A protein surface that mixes small alanines with charged side chains and a stretch of strand poses a chemical problem: a binder has to cover the nonpolar parts without leaving buried polar groups unpaired. A nanobody faced such a site on cytochrome C from Sphingomonadales.

Target sequence: MKKMLILAALVGLTASPAQAEHWDVIGTKLKDTCPIGKYMAIVKDFNQWGRSYGYTATILTPIQDQDQTMFWWIGKTENAAKFGAAWDAWRDGLSDPNSTPAKLQARFADCATNHSRSGYDAW

Starting nanobody: DVQLVESGGGLVQAGGSLGLSCAASGTIGKIYRVGWYRQAPGKQREMVATSSFAGVIIYADSAKGRFTISRDNAKNTVYLQMNSLKPEDTAVYYCNYQLELRFGVNEDYWGQGTQVTVSS

The predicted pose of the binder on its target:
Amino acid sequence: MKKMLILAALVGLTASPAQAEHWDVIGTKLKDTCPIGKYMAIVKDFNQWGRSYGYTATILTPIQDQDQTMFWWIGKTENAAKFGAAWDAWRDGLSDPNSTPAKLQARFADCATNHSRSGYDAW
Amino acid sequence: DVQLVESGGGLVQAGGSLGLSCAASGTIGKIYRVGWYRQAPGKQREMVATSSFAGVIIYADSAKGRFTISRDNAKNTVYLQMNSLKPEDTAVYYCNYQLELRFGVNEDYWGQGTQVTVSS
Repeated sequence: MKKMLILAALVGLTASPAQAEHWDVIGTKLKDTCPIGKYMAIVKDFNQWGRSYGYTATILTPIQDQDQTMFWWIGKTENAAKFGAAWDAWRDGLSDPNSTPAKLQARFADCATNHSRSGYDAW
Repeated sequence: DVQLVESGGGLVQAGGSLGLSCAASGTIGKIYRVGWYRQAPGKQREMVATSSFAGVIIYADSAKGRFTISRDNAKNTVYLQMNSLKPEDTAVYYCNYQLELRFGVNEDYWGQGTQVTVSS
């Protein structure tokens, strides 16, 4: 048996230096007119848009929390640069009422109020 | 702080028209969304019409085709034109401004309300 391919496979597996995953964390409350199911439908449509930019939102609803009316939007990108690109695409889209970002923003605004927003490195 | 003043309410006969306005004053900052809500006696407050930052408009089904929301950003004023009014439109109408407090954080501000009464 000849061992001629092992070194090339190892070189192909060397990764770039690790970067912190970026977490975009938003504390959110639903408006009285917006049941959670309606909100989750908007999140689903947002995630279809965000996939093109490497941004994925996960929603944390409270099981045990000091405030059972607060839920958390956890937006993740591979790194801070990817978050910046996703944010630029979102912001730039908001200037056009026919854009996907503008339509999503209108639906979110009718449904929820954002009480806090923070960015984190996740290791 | 922000103050909102609604005007234009009153008594009107069924089939008539009425225009509401809401002027915002004080430290307005960025407007995230503006709109009109209403509350009839014994009922929960409901959305009537809203306009987002980008100008995306959403109407309640009960308002579509009869009501028109518009804005004058230079005057910080939002309007609701109500046509073909029905007795069921009788309510206190509230304007709402959702303003950016700081990056990524917003807050709702409400007017005192203006009575609209539609007689048959």

All structures and binding effects here were computed, so they are plausible guesses rather than measurements. Residues are numbered sequentially along each chain, not by an antibody scheme.

At the start, the binder's CDR1 and CDR2 loops lay against the target helix carrying Gln105, Ala106, Ala109 and Asp110, while CDR3 ran along the target strand around Asn114. This design was the first reference, meaning the best so far, from which each variant was made.

## Variant 1: two edits in CDR2

The Thr50→Pro, Ala54→Gln variant's predicted grip on the target was looser than before. Binder Thr50 had hydrogen-bonded to target Asp110, while binder Ala54 had only grazed the surface. Proline cannot donate that bond, but the variant could not be placed reliably, and neither edit could be singled out.

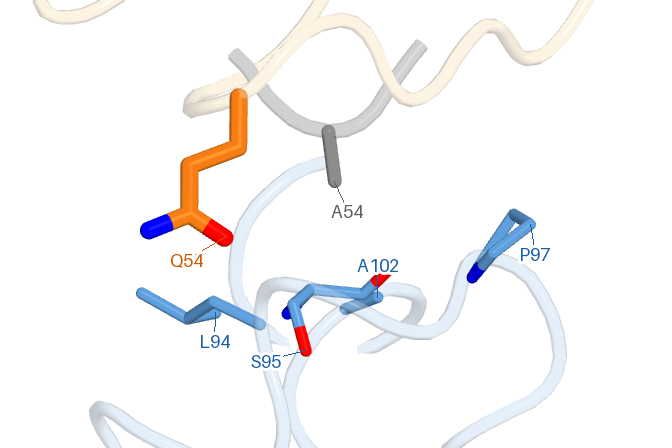
Ala54→Gln, with the old side chain gray, the new one orange, and target Leu94, Ser95, Pro97 and Ala102 blue. Dashes in these pictures mark polar contacts in a single prediction; the discussion ignores those that don't recur across predictions.

## Variant 2: a ring at position 58

Ile58→Tyr: a far worse binder, by prediction. The isoleucine had rested on target Ala106, and the variant had no dependable binding position. The larger ring may not have fitted against the helix.

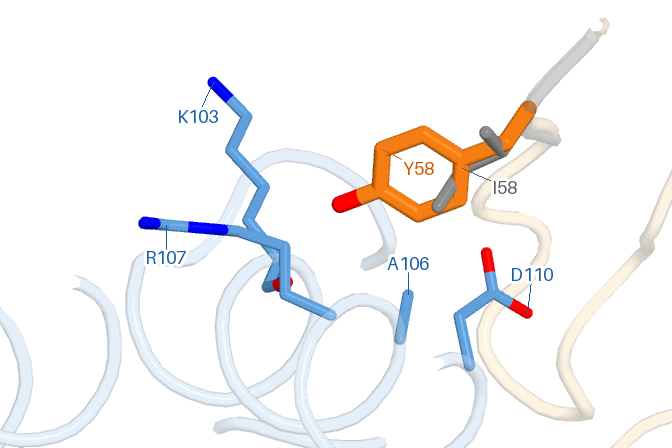
Ile58→Tyr, laid onto the earlier pose, beside target Lys103, Ala106, Arg107 and Asp110.

## Variant 3: leucines at 53 and 98

With Phe53→Leu and Gln98→Leu, the binder's modelled hold tightened greatly, and this became the reference. Position 53 stayed in marginal contact with target Leu94 and Gln105. Binder Leu98 packed against target Ala109, which the glutamine had only brushed.

Elsewhere, binder Ala54 settled onto target Leu94 and Ala102, while binder Tyr32 lost its packing and binder Asp108 its hydrogen bond to target Thr113. Covering the alanine's methyl group with leucine plausibly helped, though the edits were not tested apart.

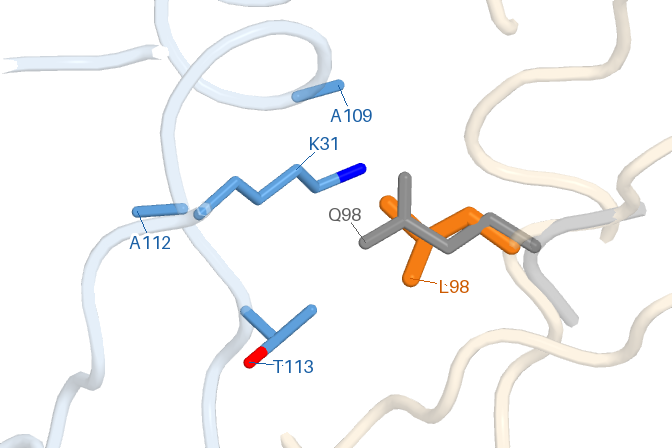
Gln98→Leu beside target Lys31, Ala109, Ala112 and Thr113.

## Variant 4: glycine at 52

The Ser52→Gly variant lost predicted affinity. Serine had packed against target Ala106, which glycine hardly reached. New hydrogen bonds, from binder Tyr37 to target Asp110 and from the binder's Leu53 backbone to target Gln105, apparently did not offset the lost packing or a more flexible loop.

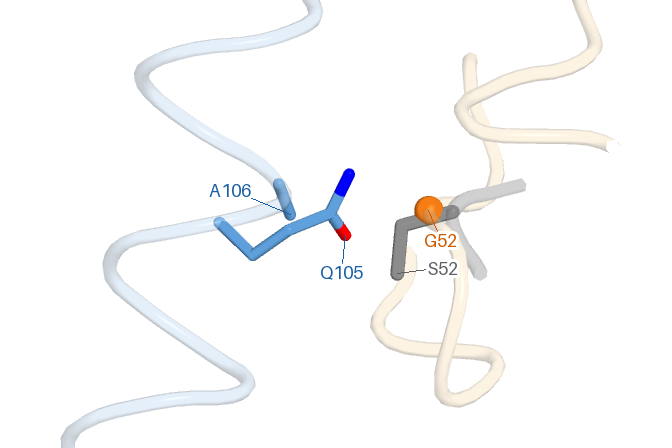
Ser52→Gly beside target Gln105 and Ala106.

## Variant 5: leucine at 33

Arg33→Leu gave a better binder in the prediction and was carried forward. The arginine had packed against target Ala109 and hydrogen-bonded to its backbone, but sat near the like charge of target Lys31. Leucine lay against target Ala109 and Asp110, probably relieving that repulsion while keeping the helix covered.

The framework also joined in: binder Tyr37 hydrogen-bonded to target Asp110, and binder Arg45 formed a salt bridge with target Asp32 and leaned on target Thr33.

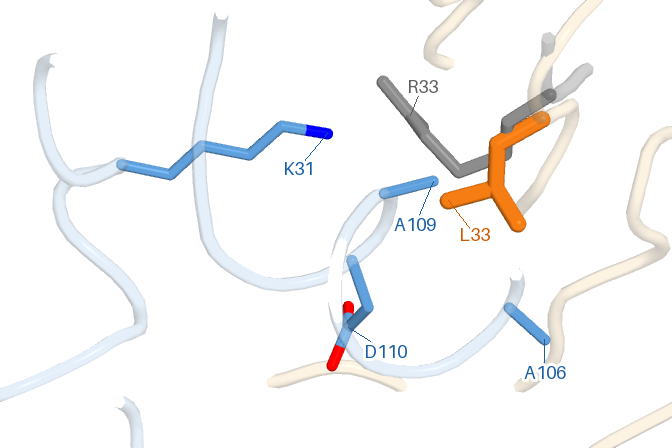
Arg33→Leu beside target Lys31, Ala106, Ala109 and Asp110.

## Variant 6: positions 33 and 108

The Leu33→Gln, Asp108→Gly variant's computed grip was far looser than the reference's. The edits put a polar group where leucine had covered the helix and removed the aspartate that paired with target Lys31 and touched target Thr113. Either change could have mattered, and no trustworthy pose emerged to distinguish them.

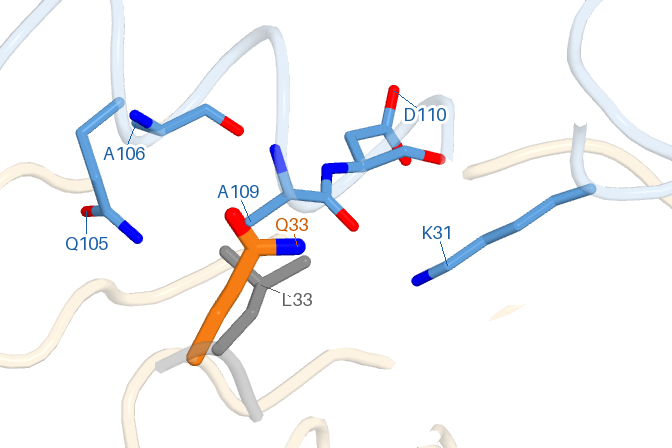
Leu33→Gln, laid onto the earlier pose, near target Lys31, Ala109 and Asp110.

## Variant 7: leucines at 32 and 58

With Tyr32→Leu and Ile58→Leu, the predicted hold tightened, and both edits entered the reference. Binder position 32 kept its hydrogen bond to target Gln105, a backbone interaction that needs no tyrosine ring. Binder position 58 still rested on target Ala106. The only new contact was between binder Asn106 and target Thr113, so the contacts left the gain largely unexplained.

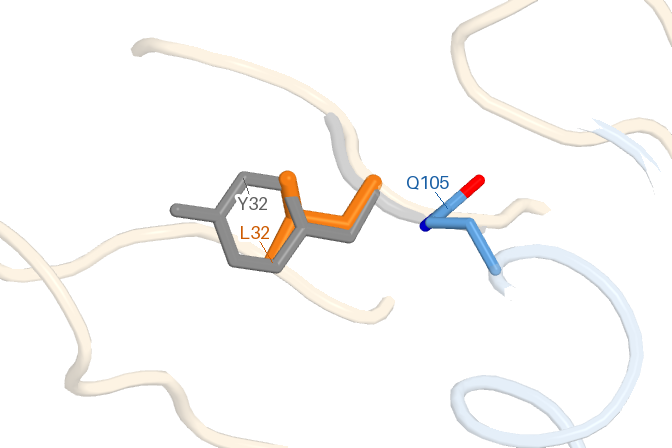
Tyr32→Leu beside target Gln105.

## Variant 8: positions 55 and 105

The Gly55→Asp, Val105→Pro variant lost much of its predicted affinity. Binder Gly55 had skimmed target Pro97, and binder Val105 had packed against target His115 and Ser116. The new complex was too uncertain to interpret. Replacing glycine and introducing proline both restrict the backbone, so either loop may have been distorted.

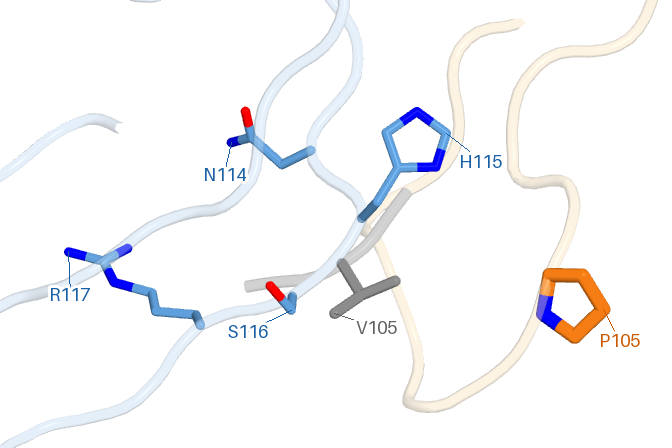
Val105→Pro, laid onto the earlier pose, beside target Asn114, His115, Ser116 and Arg117.

## Variant 9: positions 33 and 96

Leu33→Glu with Asn96→Gln: a worse binder, as modelled. The glutamate gained a salt bridge with target Lys31 and a hydrogen bond to the backbone of target Asp110, but approached that aspartate's negative charge. Binder Arg45 lost its contacts, and position 96 remained peripheral. With opposite target charges nearby, position 33 seemed to meet repulsion whichever charge it carried.

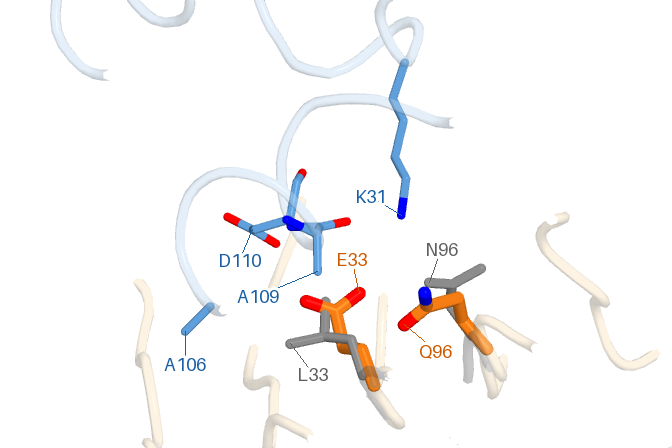
Leu33→Glu and Asn96→Gln beside target Lys31, Ala106, Ala109 and Asp110.

## Variant 10: positions 98 and 106

The Leu98→Thr, Asn106→Leu variant's expected grip was far looser than before. Binder Thr98 traded packing on target Ala109 for a hydrogen bond to target Lys31. Binder Leu106 kept the backbone pairing with target Asn114 but could not make the asparagine's side-chain hydrogen bond. The binder also lost its hydrogen bond to target Gln105 and its salt bridge with target Asp32, so the cost may have been spread widely.

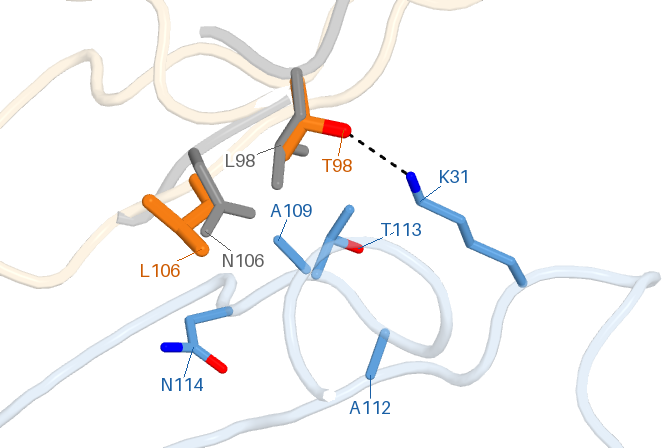
Asn106→Leu and Leu98→Thr near target Lys31, Ala109, Thr113 and Asn114.

## Variant 11: aspartate at 98, threonine at 106

With Leu98→Asp and Asn106→Thr, the computed hold loosened. Binder Asp98 formed a salt bridge with target Lys31 but gave up packing on target Ala109. Binder Thr106 retained both hydrogen bonds to target Asn114, yet no longer packed against it or target Thr113. The added charge pair apparently could not make up for the lost close fit.

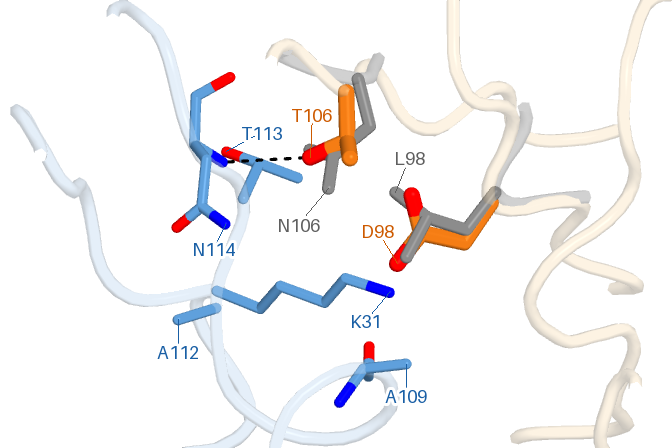
Leu98→Asp and Asn106→Thr near target Lys31, Ala109, Thr113 and Asn114.

## Variant 12: positions 56 and 106

The Val56→Ile, Asn106→Ala variant lost a great deal of predicted affinity. Isoleucine kept the valine's contacts with target Pro97, Ala102 and Ala106 and added target Lys103. Binder Ala106 retained only the backbone pairing with target Asn114, and binder Asp108 stopped packing against target Lys31. Removing the asparagine was the likelier cause, although it was not tested alone.

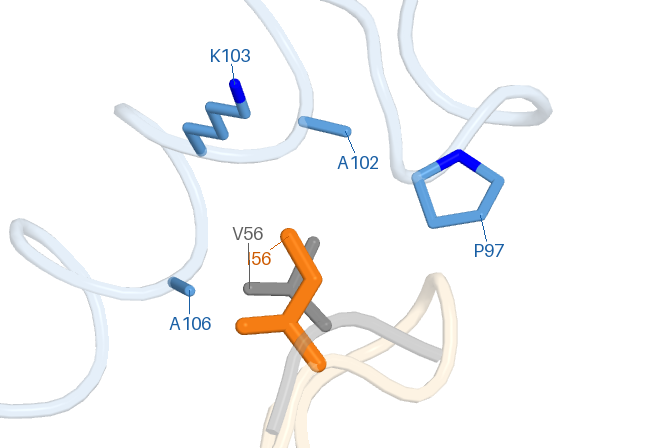
Val56→Ile beside target Pro97, Ala102, Lys103 and Ala106.

## Variant 13: positions 52 and 98

Ser52→Leu with Leu98→Ile: a far worse binder, by prediction. The original residues had covered target Ala106 and Ala109, respectively, and the variant found no convincing placement. Leucine may have crowded the serine's space, or isoleucine's branch near the backbone may have spoiled the fit at 98.

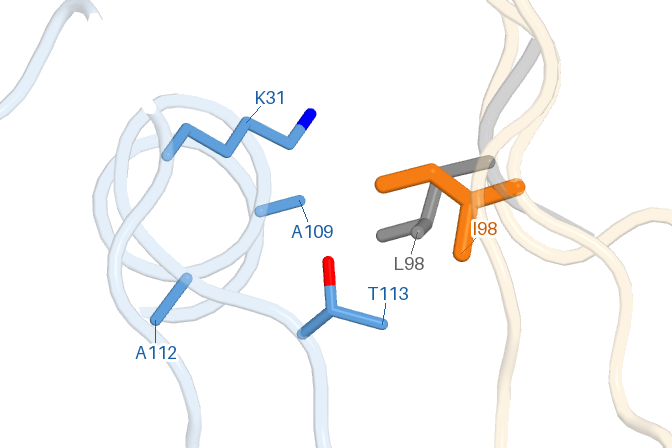
Leu98→Ile beside target Lys31, Ala109, Ala112 and Thr113.

## Variant 14: valine at 104

With Gly104→Val, the modelled hold loosened. Glycine had scarcely met the target strand. Valine packed against target Arg117, but its binder neighbour Val105 lost its packing on target Ser116. The loop may have needed glycine's flexibility to lie along the strand.

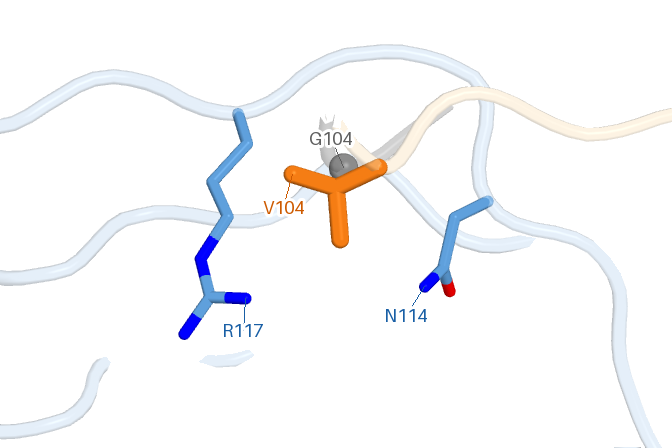
Gly104→Val beside target Asn114 and Arg117.

## Variant 15: positions 54 and 98

The Ala54→Leu, Leu98→Asp variant's predicted affinity fell steeply. Binder Leu54 packed against target Leu94, Ser95 and Pro97, where the reference's alanine made only light contact. Binder Asp98 again exchanged target Ala109 for a salt bridge with target Lys31. This time binder Asp108 lost its own bridge to that lysine, suggesting competition for one partner, and binder Asn106 lost its packing on target Asn114.

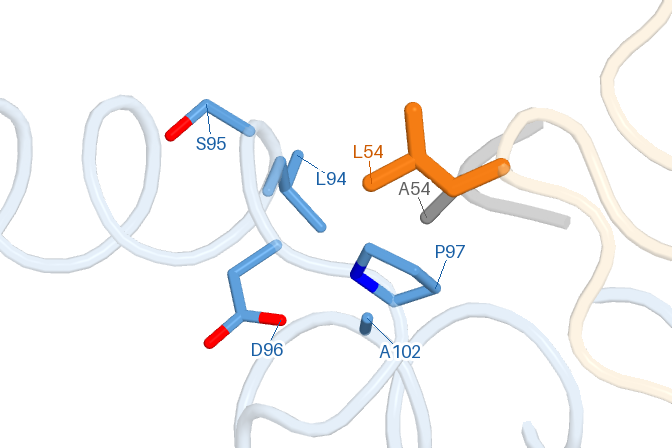
Ala54→Leu near target Leu94, Ser95, Pro97 and Ala102.

## Variant 16: arginine at 56

The Val56→Arg variant lost computed affinity. Arginine hydrogen-bonded to the backbone of target Pro97 and reached target Lys103, but no longer covered target Ala106. A compact nonpolar side chain probably suited this patch better than a long, charged one.

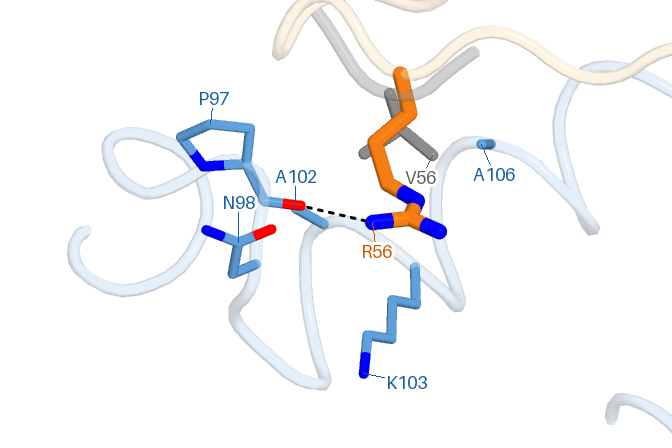
Val56→Arg near target Pro97, Ala102, Lys103 and Ala106.

## What this target wants

Variant 7 was the best design overall and was predicted to bind far better than the start, with a confidently modelled interface. It carried Tyr32→Leu, Arg33→Leu, Phe53→Leu, Ile58→Leu and Gln98→Leu.

Final sequence: DVQLVESGGGLVQAGGSLGLSCAASGTIGKILLVGWYRQAPGKQREMVATSSLAGVILYADSAKGRFTISRDNAKNTVYLQMNSLKPEDTAVYYCNYLLELRFGVNEDYWGQGTQVTVSS

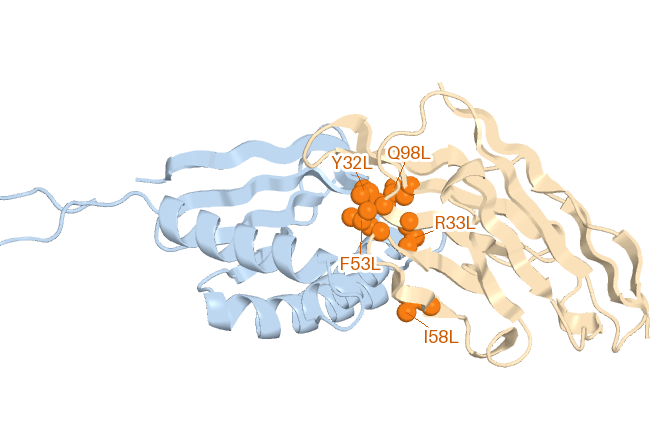
The final complex, with the target pale blue, the binder pale orange, and side chains that differ from the start as orange spheres.

The predictions favored modest, uncharged side chains over the target helix: binder Leu33 and Leu98 on target Ala109, and binder Ser52, Val56 and Leu58 on target Ala106. Of the retained edits, only Arg33→Leu was tested alone.

Along the target strand, they favored a flexible binder Gly104, a nonpolar Val105, and an Asn106 that both packed against and hydrogen-bonded to target Asn114. Binder Phe103 met target Trp87 but was never varied. The target's charges had polar partners: binder Asp108 for target Lys31, binder Arg45 for target Asp32, and binder Tyr37 for target Asp110.

The predictions disfavored charge at binder positions 33 and 56, tyrosine at 58 and glycine at 52. On the weaker evidence of paired edits, they also disfavored polar residues at 98, replacements for Asn106, and prolines at 50 or 105. A new hydrogen bond or salt bridge generally did not improve predicted binding when it came at the expense of packing on the helix's alanines.